Q: An arginine on one of the target's helices sits among the binder's loops. Which proteins are these?

A: The target is a Mor transcription activator domain-containing protein from Caldovatus sediminis, possibly just one domain of it. The binder is a nanobody, numbered sequentially along its chain. All structures and binding effects here are computed, not measured.

Q: Target sequence: MVEIPPPAELSRLAALIGGEATLRLIEAHGGTRIFVPARPNQGHPLARTIGLEAARALAAEWGSTWLKVPLCRHWRVRVYRARGESYKAIARRLGMDESGVWRILHAARMTGEARQTDLFSET

Starting binder: QVQLQESGGGLVQPGGSLRLSCAASGSILSDYSVGWYRQDPGKGRELVALILRVGNTYYAGSVKGRFTISRDNAKNTVYLEMSSLKPEDTAVYYCNASRLLIRSSEDDFWGQGTQVTVSS

Co-folded model of the target and the binder:
């Protein structure tokens, strides 16, 4: 389970493959593009990253096209901090300085946008 | 360029029901995933129900079992059936459409909203 809900722009992806698979995709491919095959198999890099079931779900919605995967540094900083990583460890992991980590963790989101809660399928 | 118009809001007693409509013009709504969001005064928008282009549906935990999102392609319209309404459901409800799996400002279309008030 991902302790910090993903940002709103990822709501559709997280609904489709789940929060943990979304995080794995961002970690593996953030800042790049990945081709989503129409029928992913077990050996495809996408299926190795997010699991075959999630890869098939993604393919049903976004198959035979490229997916531009965002970096999502703001979300990842908050996730890693919630998991107990130090500011230094997070900065090193994400290739940013400690002051940038501090700014993200201390930024107030008091207006404009509520944090997105988990979404559940009808079943 | 899709244009969205919500309707069906109103005042209802706790335990009541409403059906919201999100009618689209200027584009075929079946090419879009559609989400219903709600917003309390002074707060951000919360996604409560989502229907993907392929038809899968998803709900926030607070509304699961009470709300149903559906799509009528012939009418170019997405619905939100709300039942067992609670005072906590009081909000302005907005529909959102996007062709992108990861939303961006360039493909992120909103209606004007419809007020739902649940009050005795």
């Amino acid at each position: 389970m991902v302790e910090i809900p993903p940002p709103a722009e990822l709501s559709r992806l997280a609904a489709l493959i789940g929060g943990e698979a979304t995080l794995r995709l961002i970690e593996a491919h953030g800042g790049t593009r990945i081709f989503v095959p129409a029928r992913p198999n077990q050996g495809h890099p996408l299926a190795r990253t997010i699991g075959l079931e999630a890869a098939r779900a993604l393919a049903a919605e976004w198959g035979s096209t490229w997916l531009k995967v965002p970096l999502c540094r703001h979300w990842r900083v908050r996730v890693y901090r919630a998991r107990g990583e130090s500011y230094k460890a997070i900065a090193r992991r994400l290739g940013m300085d400690e002051s940038g980590v501090w700014r993200i963790l201390h930024a107030a989101r008091m207006t404009g946008e509520a944090r997105q809660t988990d979404l559940f399928s009808e079943t | 360029q899709v244009q969205l118009q919500e309707s069906g809001g109103g005042l209802v007693q706790p335990g009541g029901s409403l059906r919201l409509s999100c009618a689209a013009s200027g584009s075929i709504l079946s090419d879009y995933s559609v989400g219903w969001y709600r917003q309390d005064p002074g707060k951000g928008r919360e996604l409560v129900a989502l229907i993907l282009r392929v038809g899968n549906t998803y709900y926030a935990g607070s509304v699961k079992g009470r709300f149903t999102i559906s799509r009528d392609n012939a009418k170019n319209t997405v619905y939100l059936e709300m039942s067992s309404l609670k005072p906590e459901d009081t909000a302005v409800y907005y529909c959102n459409a996007s062709r992108l799996l990861i939303r961006s400002s360039e493909d992120d279309f909103w209606g004007q909203g419809t007020q739902v008030t649940v009050s005795s």

Where do they meet?

A: The arginine, target R12, touches all three of the binder's CDR loops. CDR2 also reaches target E61, CDR3 covers a hydrophobic patch, and the framework meets the target's tail.

Q: What's the predicted binding outcome of S33W?

A: No meaningful shift. In CDR1, serine hydrogen-bonds to target R12, whereas tryptophan packs against R12 and E61. The pose moves and some bonds to the tail disappear, so gains and losses may cancel. S33 stays.

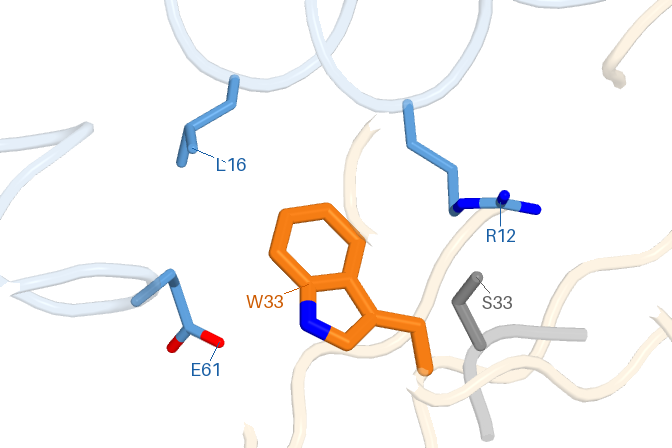
S33W is shown by target R12, L16 and E61, with the old side chain gray, the new orange and the target blue. Throughout, dashed lines are the polar contacts of just the one model drawn; the description keeps to bonds found in a majority of the models.

Q: Is L50F/T57S/R103V expected to increase affinity?

A: No, a decrease is expected. In the baseline, the best design so far, CDR2's L50 rests on target R12, T57 grazes the tail, and CDR3's R103 contacts target E9 and R12. The variant has no reliable pose, leaving the cause open.

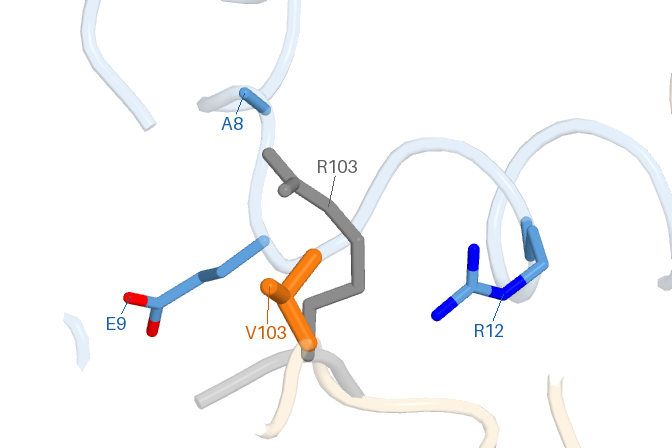
R103V is shown with target A8, E9 and R12.

Q: Is S98F predicted to bind less well than the baseline?

A: No, far better. This CDR3 serine hardly reaches target R12, while phenylalanine packs against both R12 and W62, probably filling spare room with a flat ring suited to both neighbors. Binder S33 switches from target R12 to E61. S98F joins the baseline.

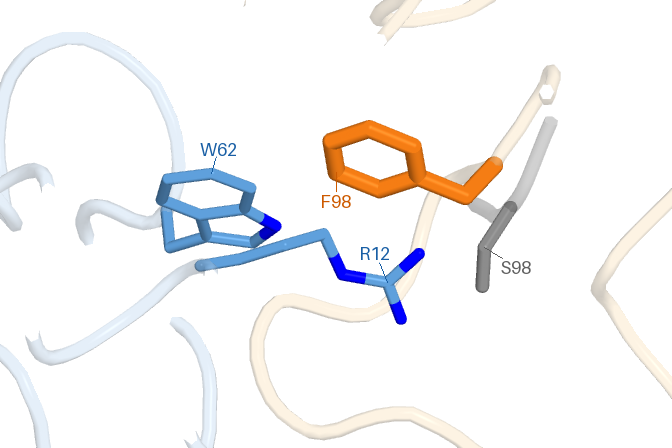
S98F is shown with target R12 and W62.

Q: What does the prediction give for L100G?

A: A large reduction. Either residue bonds to target R12 through its backbone, but the neighboring binder L101 loses its own bond to R12. Glycine may leave CDR3 too flexible.

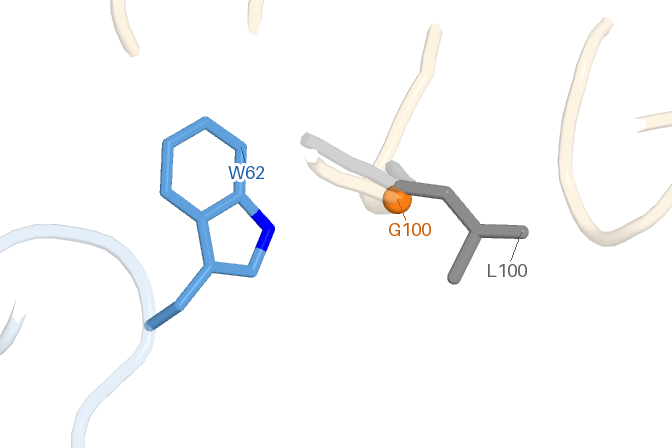
L100G is shown with target W62.

Q: Should L52K/N96L/L101F raise predicted affinity?

A: No, it falls sharply, with no dependable pose. Binder L52 normally packs on target E61 and W62, N96 hydrogen-bonds to R12, and L101 nestles among R12, L13, L58, W62 and L67. Added charge, a lost polar partner or extra bulk could each be responsible.

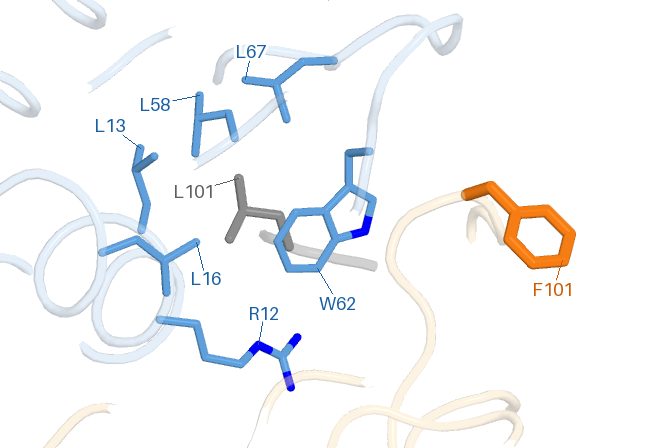
L101F, laid onto the earlier pose, is shown with target R12, L13, L16, L58, W62 and L67.

Q: Does R53K/F98V/L101F bind less well in the model?

A: Yes, much less well. Lysine in CDR2 lacks the arginine's salt bridge to target E61, valine loses target W62, and F101 keeps only target W62 and L67. Several contacts erode together, so no single change takes the blame.

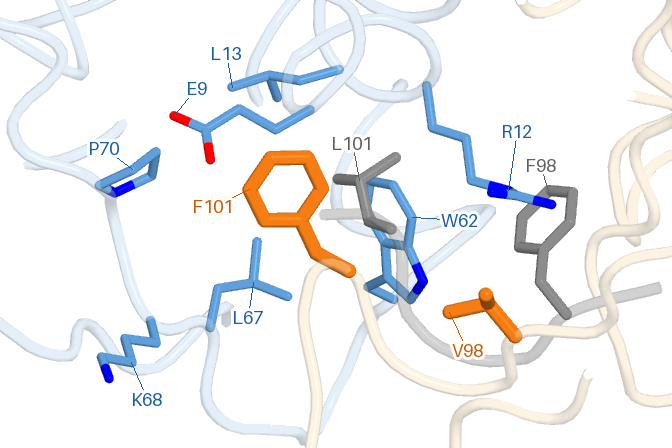
L101F and F98V are shown near target R12, L13, W62 and L67.

Q: What's the computed outcome of L52I?

A: A reduction. Both side chains pack on target E61 and W62, so the contacts don't explain it. Isoleucine's branch near the backbone may fit less comfortably.

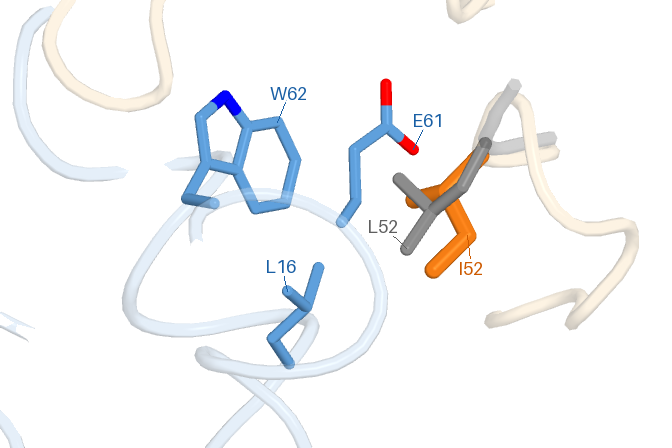
L52I is shown with target L16, E61 and W62.

Q: Is S33N expected to increase affinity?

A: Yes, an increase is expected. Serine's hydrogen bond to target E61 gives way to asparagine packing there. The pose shifts, bringing binder L50 onto target R12 while other contacts lapse, so the benefit may lie in the overall seating. N33 is kept.

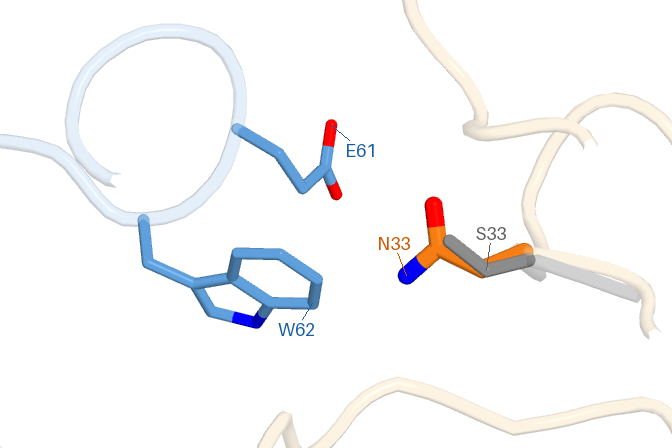
S33N is shown with target E61 and W62.

Q: Is L50W/N56F/N96Y modelled as a weaker binder than the baseline?

A: Yes, far weaker, and its placement is uncertain. Binder L50 and N96 both touch target R12, while N56 only brushes target A60. Large rings may crowd the arginine, though the changes can't be separated.

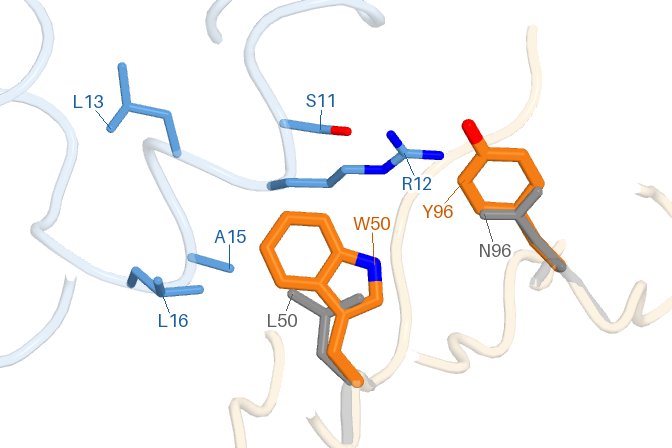
L50W and N96Y, laid onto the earlier pose, are shown near target S11, R12, A15 and L16.

Q: How does predicted binding respond to F98D/L100N/D108E?

A: It drops steeply, and no convincing pose emerges. All three CDR3 positions engage target R12 in the baseline: F98 by packing, L100 through its backbone and D108 by a salt bridge. Acidic groups might seem apt beside arginine, but plausibly cannot replace the ring.

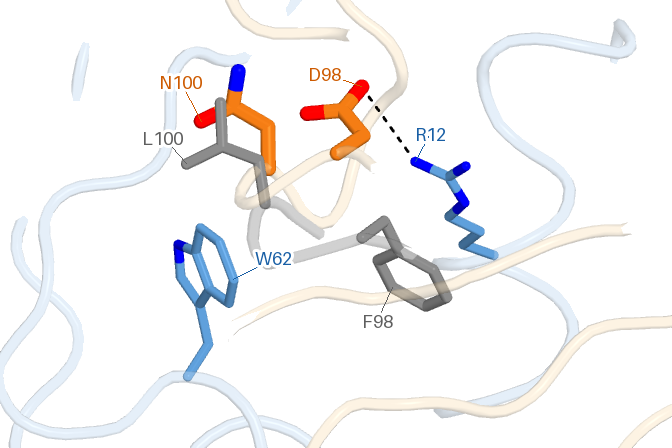
F98D and L100N are shown with target R12 and W62.

Q: Is higher affinity expected from L50F/Y58W/L101A?

A: No, much lower, without a trustworthy pose. Binder L50 and Y58 lie against target R12 and L16, respectively, and both grow. Alanine at 101 probably leaves the hydrophobic patch unfilled, but its share is unknown.

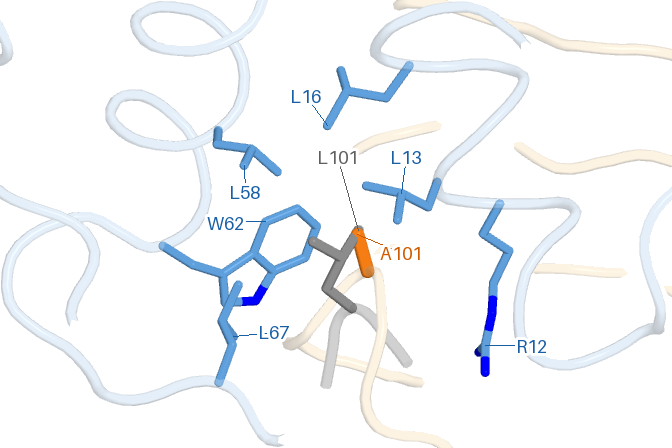
L101A is shown with target R12, L13, L16, L58, W62 and L67.

Q: Is R99K predicted to bind less well?

A: No, about as well. This CDR3 position bonds to target W62 through its backbone, which lysine does too. Binder I102 slips off target L13 at little apparent cost. R99 stays.

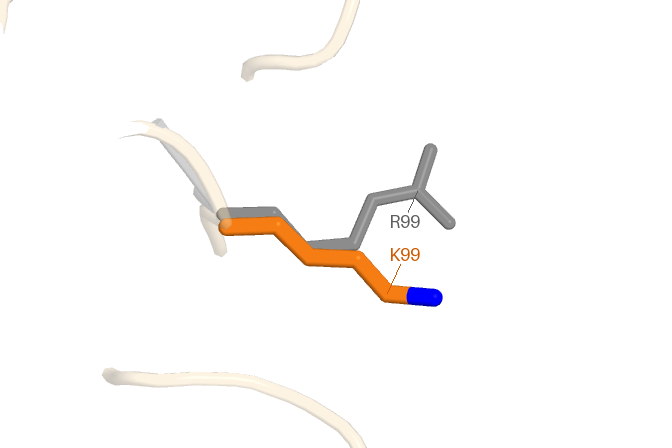
R99K is shown with no target residue close enough to draw.

Q: What's the predicted outcome of Y58M?

A: A reduction. Methionine packs on target L16 as the CDR2 tyrosine does, but binder L50 moves from target R12 to L16. The contacts offer no clear cause.

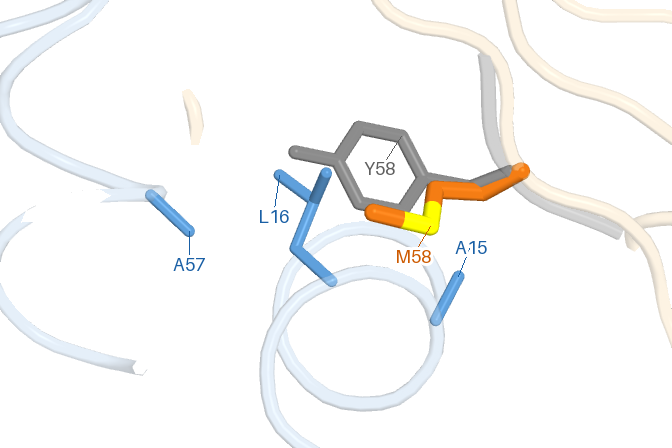
Y58M is shown with target A15, L16 and A57.

Q: Is N96W/L100Y/R103D expected to increase affinity?

A: No, a large decrease is expected, and the pose moves. Tryptophan trades the hydrogen bond to target R12 for packing on R12 and A15, while Y100 keeps its backbone bond. D103 loses the arginine's contacts and puts negative charge near target E9. Repulsion and the lost bond may both contribute.

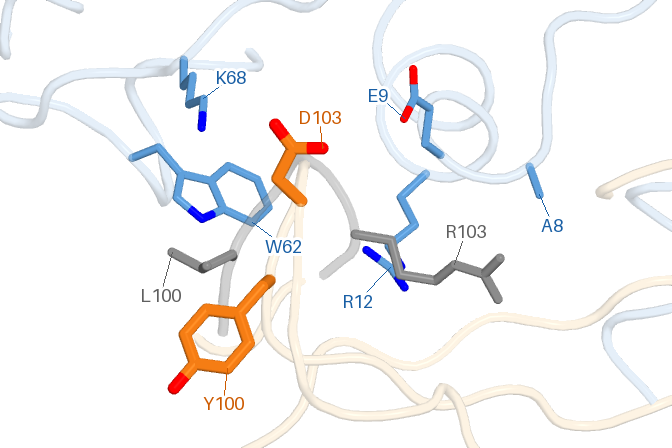
R103D and L100Y are shown near target E9, R12 and W62.

Q: Does V54R/Y58N/R103P bind less well in the prediction?

A: No, it binds better. In CDR2, V54 and Y58 pack on target A60 and L16; their replacements hydrogen-bond to the backbones of target A60 and A15. Proline gives up a backbone bond to target E9 but still packs on E9 and R12, perhaps stiffening CDR3 and easing repulsion from R12. Although binder L52 and F98 lose target W62, the trio becomes the baseline, with the credit undivided.

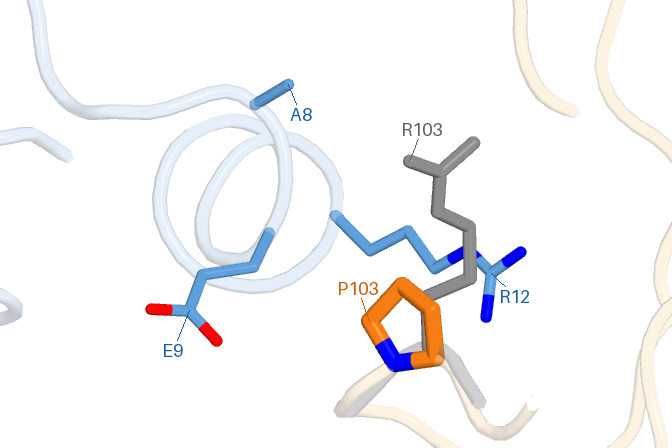
R103P is shown with target A8, E9 and R12.

Q: What's the modelled outcome of R54A/L100G/P103R?

A: A large reduction, with no credible pose. Alanine cannot make the arginine's side-chain bond to target A60, and the other changes may loosen CDR3 beside target E9 and R12. L100G is already costly alone, so the others' effects are unclear.

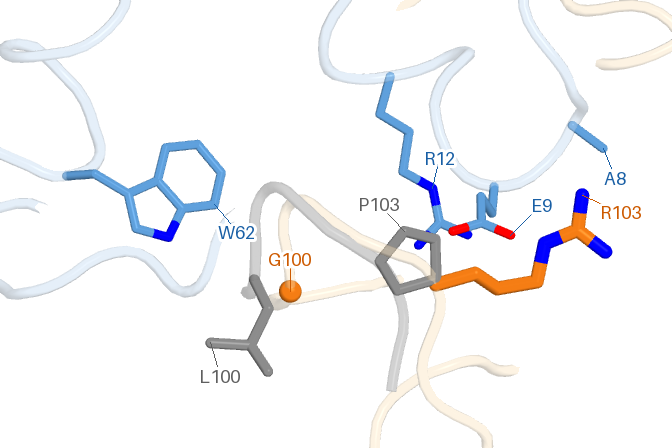
P103R and L100G are shown with target A8, E9, R12 and W62.

Q: On this baseline, is R99K expected to increase affinity?

A: No, no real change is expected. The backbone bond to target W62 persists, and binder N33 gains a hydrogen bond to target E61 without evident benefit. R99 remains.

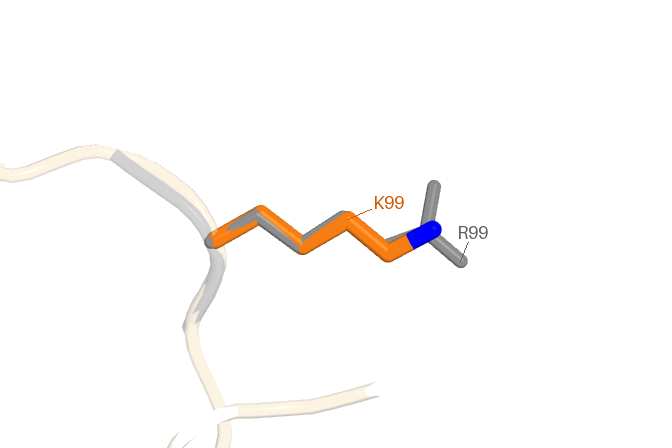
R99K is shown without any target residue near enough to draw.

Q: Is L100D predicted to bind less well than the baseline?

A: No, about equally well, and L100 stays. Aspartate preserves the backbone bond to target R12. That suggests glycine's problem is flexibility more than lost hydrophobic surface.

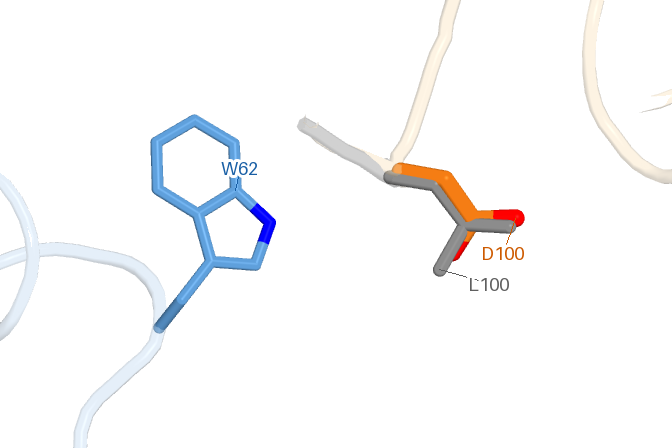
L100D is shown with target W62.

Q: Which design comes out best?

A: The one carrying S33N/V54R/Y58N/S98F/R103P. It has a confidently modelled interface and is predicted to bind far better than the start.

Final sequence: QVQLQESGGGLVQPGGSLRLSCAASGSILSDYNVGWYRQDPGKGRELVALILRRGNTNYAGSVKGRFTISRDNAKNTVYLEMSSLKPEDTAVYYCNAFRLLIPSSEDDFWGQGTQVTVSS

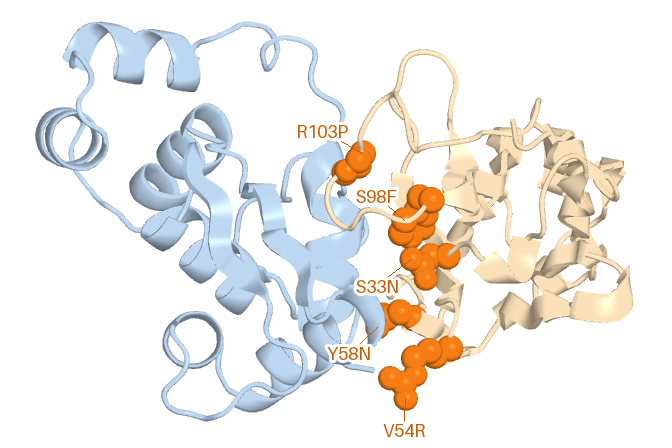
The final complex shows the target in pale blue, the binder in pale orange and changed side chains as orange spheres.

Q: What does this target want from a binder?

A: The predictions favor enclosing target R12 with an aromatic ring at binder 98, hydrogen bonds from Y37, N96 and the backbone at 100, and a salt bridge from D108. Binder L101 fills the patch formed by target L13, L58, W62 and L67; every replacement fares poorly, though always alongside other changes.

Around target E61, they favor binder N33, the salt-bridging R53, and leucine over isoleucine at 52. Binder R54 and N58, which bond to the target's backbone, are favored as a set with P103, while the framework holds the target's tail. Binder 99 tolerates lysine and 100 tolerates aspartate.

They disfavor glycine at binder 100 and methionine at 58. With less certainty, since the evidence comes from combined changes, they also disfavor bulky rings at 50 or 96 and an acid at 103 facing target E9.